Scientist: The target is a Rieske domain-containing protein, with this sequence: MAEKVCAEADIAVDSPMRVVVDGTAVAIVKDSAGVVHAIGDTCTHGDISLAEGFVEGDALECWAHGSKFSLTTGKPQNFPAYEPVPVFRVEVRDGDVYVDVHDPVPVD

The starting minibinder is: GKLSEKEIRERFERWQMEQFVILVREGAEMMKALGSGMSLAEVTAEVYEDQMSGAPRTYAAFARILRAQ

All the structures and effects we discuss are model predictions, untested by experiment.

What does R64M do in the binder's second helix?

Colleague: Predicted affinity decreases. Arg64 forms a salt bridge with target Glu52 and a hydrogen bond to its backbone, while uncharged methionine finds no lasting partner. Elsewhere, binder Gln51 gains a hydrogen bond to the backbone of target His65 and Thr58 meets target Ala64, but Glu26 leaves target Phe79. The lost charge pair is the likeliest cause. The starting design remains the parent.

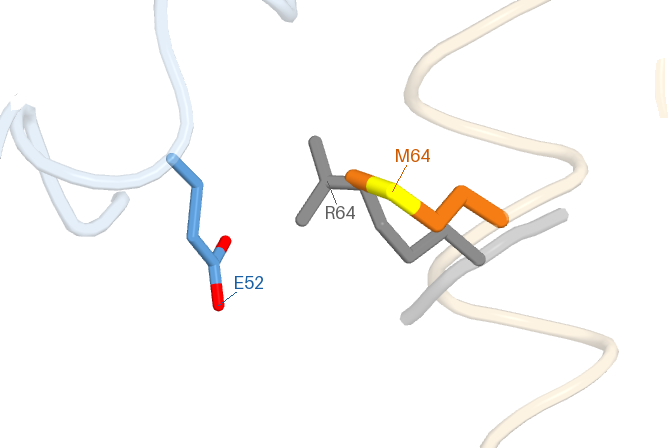
R64M beside target Glu52, with the old side chain gray, the new one orange and target residues blue. Dashes in these pictures mark polar contacts in a single prediction; the description keeps to bonds found in a majority of the models.

Scientist: What about R57L with F62Q, in the same helix?

Colleague: This variant is a much poorer predicted binder, with no reliable placement on the target. In the parent, Arg57 lies against target Phe54 and pairs with Glu56 and Glu61, while Phe62 touches target Trp63. The mutations remove both a positive charge and an aromatic ring, and either loss could matter.

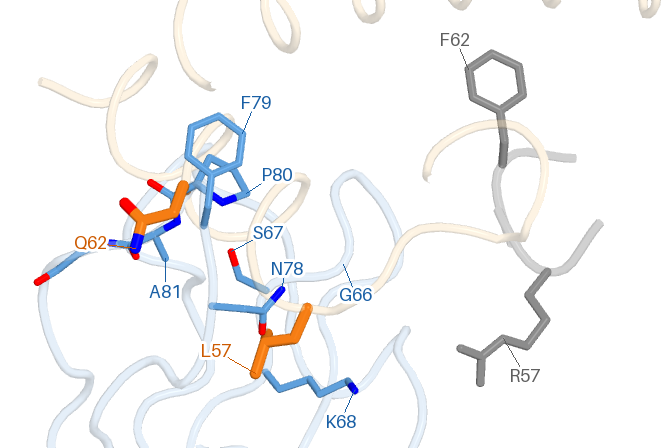
R57L and F62Q laid onto the parent's pose, with target residues including Gly66, Phe79 and Pro80.

Scientist: And L23F, in the first helix?

Colleague: It is predicted to be strongly deleterious. Leu23 nestles against target His65, Phe79 and Pro80, but with phenylalanine the binding mode becomes uncertain. A rigid ring may be too bulky for that spot.

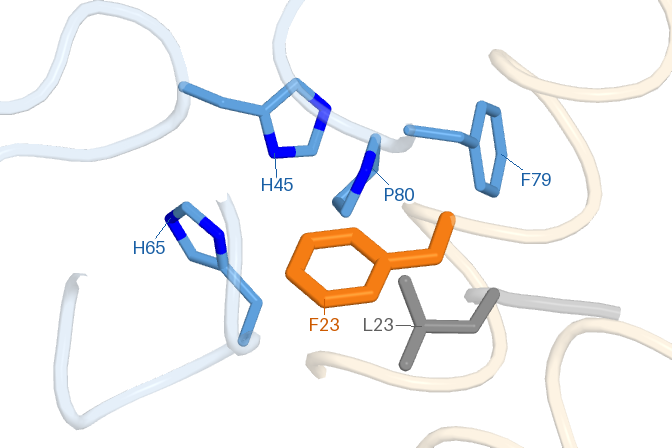
L23F with target His45, His65, Phe79 and Pro80.

Scientist: How does R57H fare?

Colleague: Predicted affinity decreases sharply, and no dependable complex emerges. Histidine is shorter than arginine and mostly neutral, so it probably cannot sustain the salt bridges to target Glu56 and Glu61. Changing Arg57 is enough by itself to unsettle the prediction.

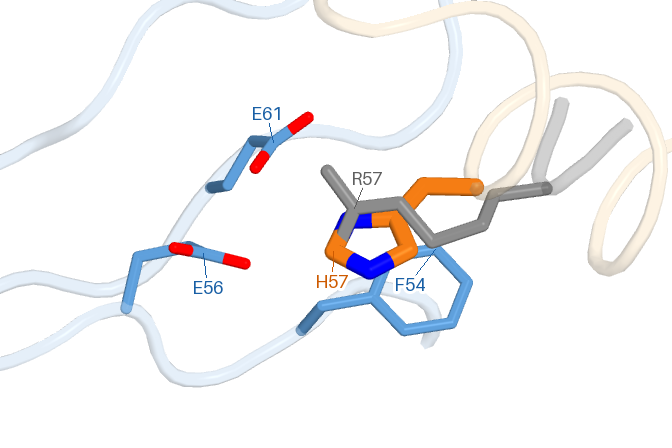
R57H with target Phe54, Glu56 and Glu61.

Scientist: What happens with L23I?

Colleague: It makes a poorer predicted binder. Isoleucine touches target His65, Phe79 and Pro80 just as leucine does, so the contacts don't explain the difference. Branching closer to the backbone may fit less well there or suit the helix less.

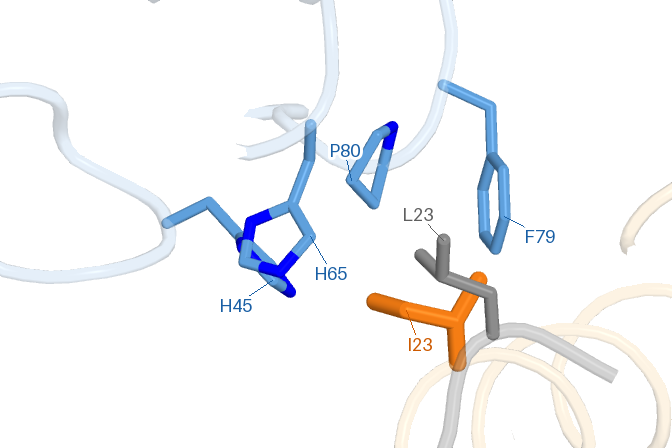
L23I with target His45, His65, Phe79 and Pro80.

Scientist: And T58P together with R64Y?

Colleague: The pair is predicted to be highly deleterious, leaving the binder's position unresolved. In the parent's second helix, Thr58 rests against target Trp63 and hydrogen-bonds to its backbone. Proline lacks the hydroxyl and tends to disrupt helices, while tyrosine cannot replace Arg64's salt bridge to target Glu52. Their effects can't be separated.

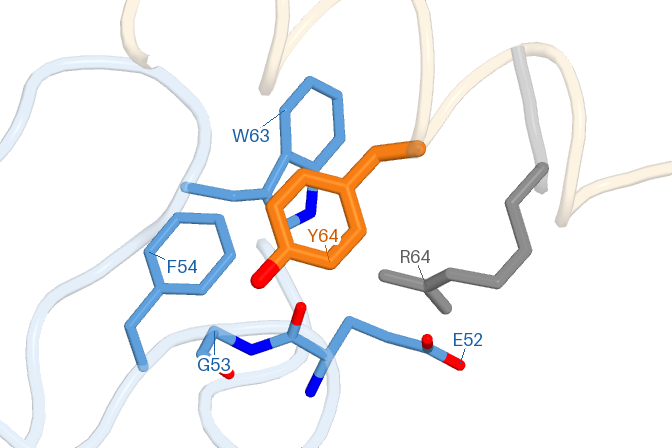
R64Y laid onto the parent's pose, with target Glu52, Phe54 and Trp63.

Scientist: What does G54L do?

Colleague: Predicted affinity increases. Gly54, in the binder's second helix, has no persistent contact with the target, whereas leucine reaches target His65 and Gly66. It plausibly covers unused loop surface, and may also steady the helix. This variant becomes the parent.

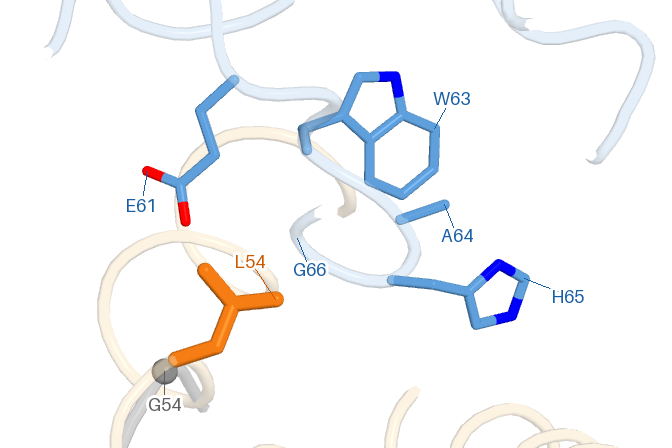
G54L with target Trp63, Ala64, His65 and Gly66.

Scientist: What about Q51G with R57W?

Colleague: That gives a far poorer predicted binder, without a trustworthy docking arrangement. Gln51, in the second helix, only grazes target Ala64 and His65 in the parent, and glycine could loosen that helix. Tryptophan removes Arg57's charge beside the target glutamates. The result echoes R57H, though Q51G may contribute.

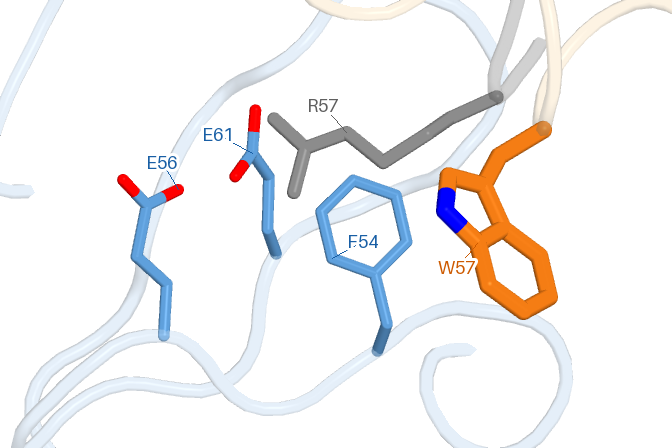
R57W with target Phe54, Glu56 and Glu61.

Scientist: And T58F?

Colleague: There is a large decrease in predicted affinity. Phenylalanine spreads across target Trp63, Ala64, His65 and Gly66, but gives up threonine's hydrogen bond to the Trp63 backbone. Binder Ala61 gains contact with target Phe54, while binder Leu54 loses His65 and Gly66. The ring seems to displace a useful neighbor as well as sacrificing a polar anchor.

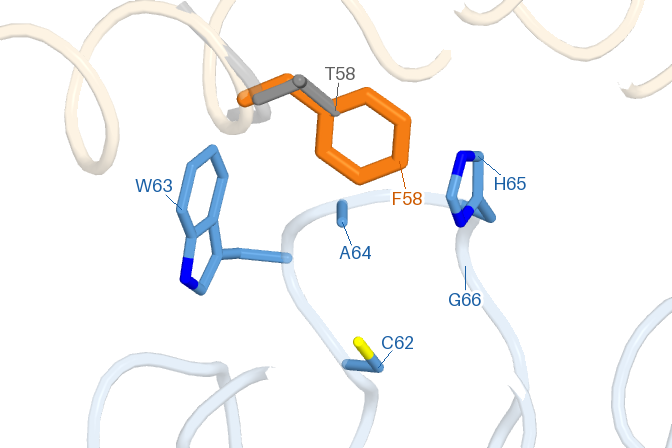
T58F with target Trp63, Ala64, His65 and Gly66.

Scientist: How about A61P?

Colleague: The mutation is predicted to be severely deleterious, and the binder has no well-defined position. Ala61 sits in the second helix against target Trp63. Proline cannot donate the backbone hydrogen bond that a helix needs, so it probably distorts this stretch of the binding face.

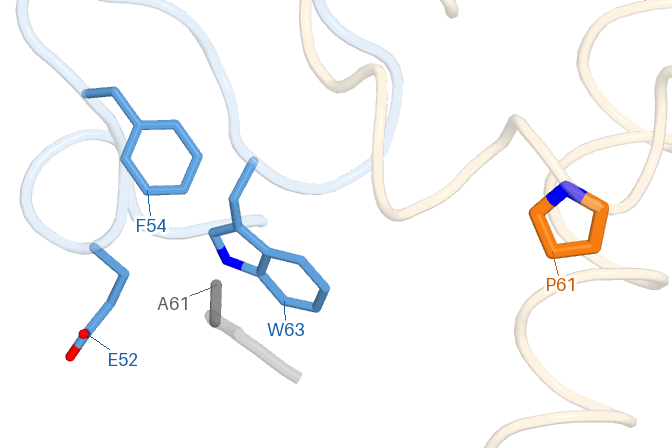
A61P laid onto the parent's pose, with target Glu52, Phe54 and Trp63.

Scientist: What comes of L23N with L54Y?

Colleague: Predicted affinity decreases greatly, and how the chains meet becomes unclear. Both parent leucines touch target His65. Asparagine puts a shorter, polar group beside target Phe79 and Pro80, while tyrosine may crowd target Gly66. Neither can be singled out.

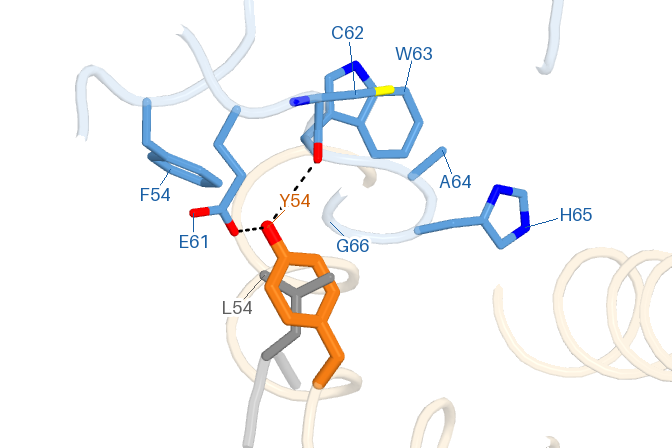
L54Y with target residues including Trp63, His65 and Gly66.

Scientist: And G27K with M31E, both in the first helix?

Colleague: Together they make a better predicted binder. Gly27 only brushes target Phe79, whereas Lys27 lies against it, presumably using the hydrocarbon part of its side chain. Neither Met31 nor Glu31 keeps contact with the target, but Glu31 is about a turn from Lys27 and could stabilize the helix by pairing with it. The credit can't be divided, and both are carried into the new parent.

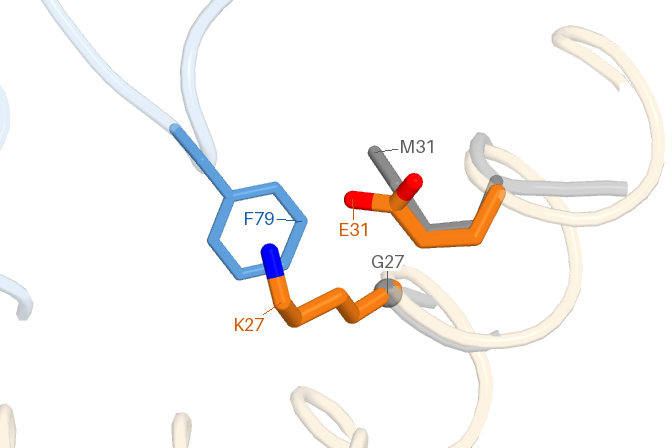
G27K and M31E with target Phe79.

Scientist: What does T58S do?

Colleague: It is predicted to be beneficial. Serine keeps the hydrogen bond to the backbone of target Trp63, while threonine's additional nonpolar contact with that residue disappears. The contacts alone don't explain the gain, but dropping the methyl group may let the hydroxyl settle more comfortably in a tight space. That would also fit the result for T58F. Ser58 joins the parent.

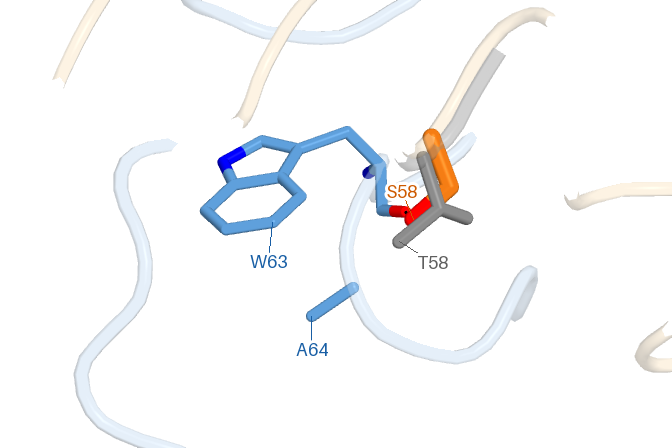
T58S with target Trp63 and Ala64.

Scientist: How do E26R and F62M fare together?

Colleague: The variant is a much poorer predicted binder. In the first helix, Glu26 hydrogen-bonds to target His45 and touches both it and Phe79. Arginine keeps the His45 interactions but loses Phe79, and reverses the charge. Met62 still meets target Trp63, though without an aromatic ring. These modest contact changes don't fully account for so large an effect, and either mutation could be responsible.

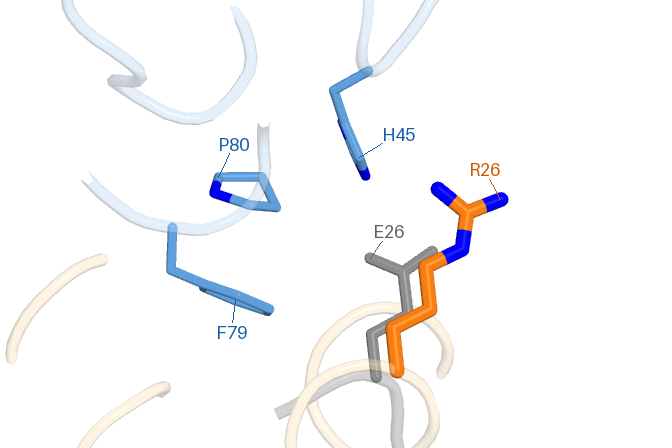
E26R with target His45, Phe79 and Pro80.

Scientist: What about L23I combined with A61G?

Colleague: Predicted affinity decreases steeply. Ile23 again retains leucine's target partners, while Gly61 scarcely reaches target Trp63, which alanine's methyl group rests against. L23I alone was predicted to be deleterious in an earlier parent. Glycine may add to that through lost contact and a more flexible helix, but it isn't isolated here.

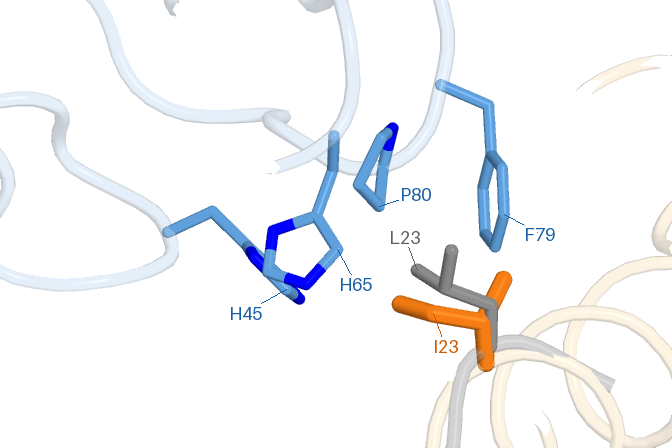
L23I with target His45, His65, Phe79 and Pro80.

Scientist: And L23S with E26L?

Colleague: These are predicted to be strongly deleterious together. Ser23 only skims target His45, His65, Phe79 and Pro80, apparently too small to fill leucine's place. Leu26 keeps contact with target Phe79 but loses His45, hydrogen bond included. Both changes plausibly loosen the first helix's hold.

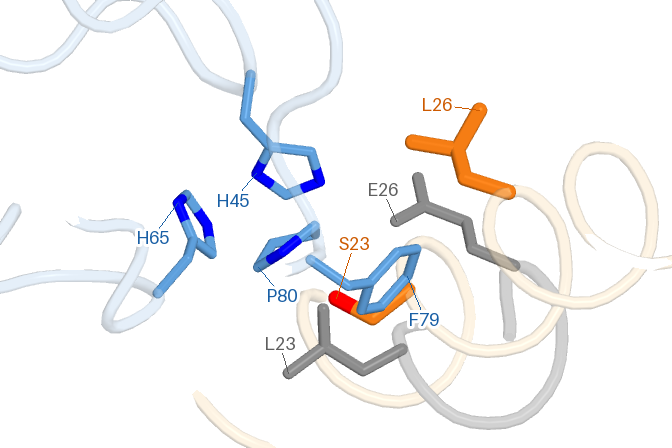
L23S and E26L with target His45, His65, Phe79 and Pro80.

Scientist: What happens with Q19H and E26I?

Colleague: The result is a far poorer predicted binder, with no convincing bound arrangement. In the parent's first helix, Gln19 lies against target His65 and hydrogen-bonds to it, while Glu26 bonds to target His45. Histidine may lack glutamine's reach and flexibility, and isoleucine's side chain cannot hydrogen-bond at all. Their separate shares are unknown.

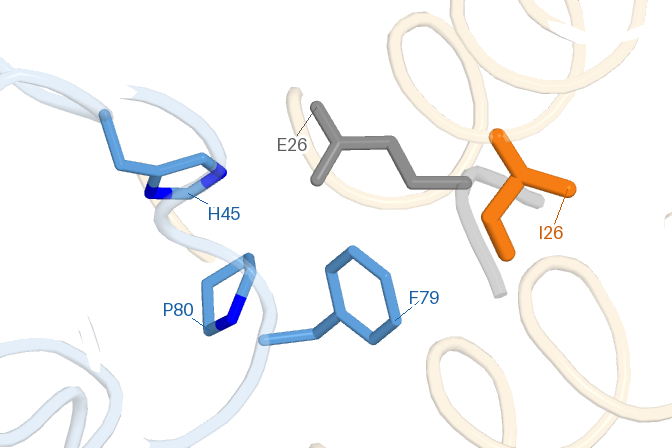
E26I with target His45, Phe79 and Pro80.

Scientist: Which design comes out best overall?

Colleague: The one carrying G27K, M31E, G54L and T58S. Its predicted affinity is far higher than that of the starting design, and its interface is modelled with confidence. Its sequence is: GKLSEKEIRERFERWQMEQFVILVREKAEMEKALGSGMSLAEVTAEVYEDQMSLAPRSYAAFARILRAQ

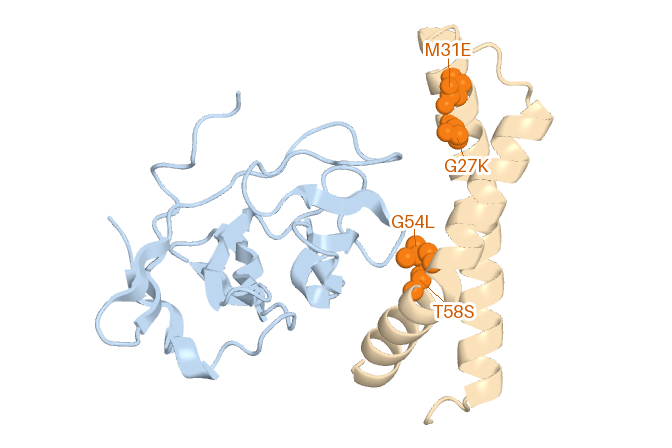
The final complex, with the target pale blue, the binder pale orange and side chains that differ from the start as orange spheres.

Scientist: So what does this target want from a binder?

Colleague: The predictions favor two intact helices that cover the target's loops around Trp63, His65 and Phe79 with closely fitting side chains. Binder Trp15, Ala61, Phe62 and Ile65 surround target Trp63. Leucine is the preferred residue among those tried at binder position 23, against target His65, Phe79 and Pro80, and another at 54 covers target His65 and Gly66. Binder Met30 and Lys27 lie against target Phe79, although the support for Lys27 comes only in combination with Glu31.

Polar contacts complete the fit. The predictions favor arginine at binder positions 57 and 64, facing target Glu61 and Glu52, and a small hydroxyl side chain at 58, preferably serine, for the backbone of target Trp63. Binder Gln19 and Gln51 hydrogen-bond to target His65, and Glu26 to target His45, though none of these was mutated alone.

The predictions argue against removing those arginines, putting aromatic bulk at binder positions 23 or 58, reshaping or shrinking Leu23, and placing proline in the second helix. Added nonpolar surface appears to help where it fills an empty space and leaves the existing hydrogen bonds and salt bridges in place.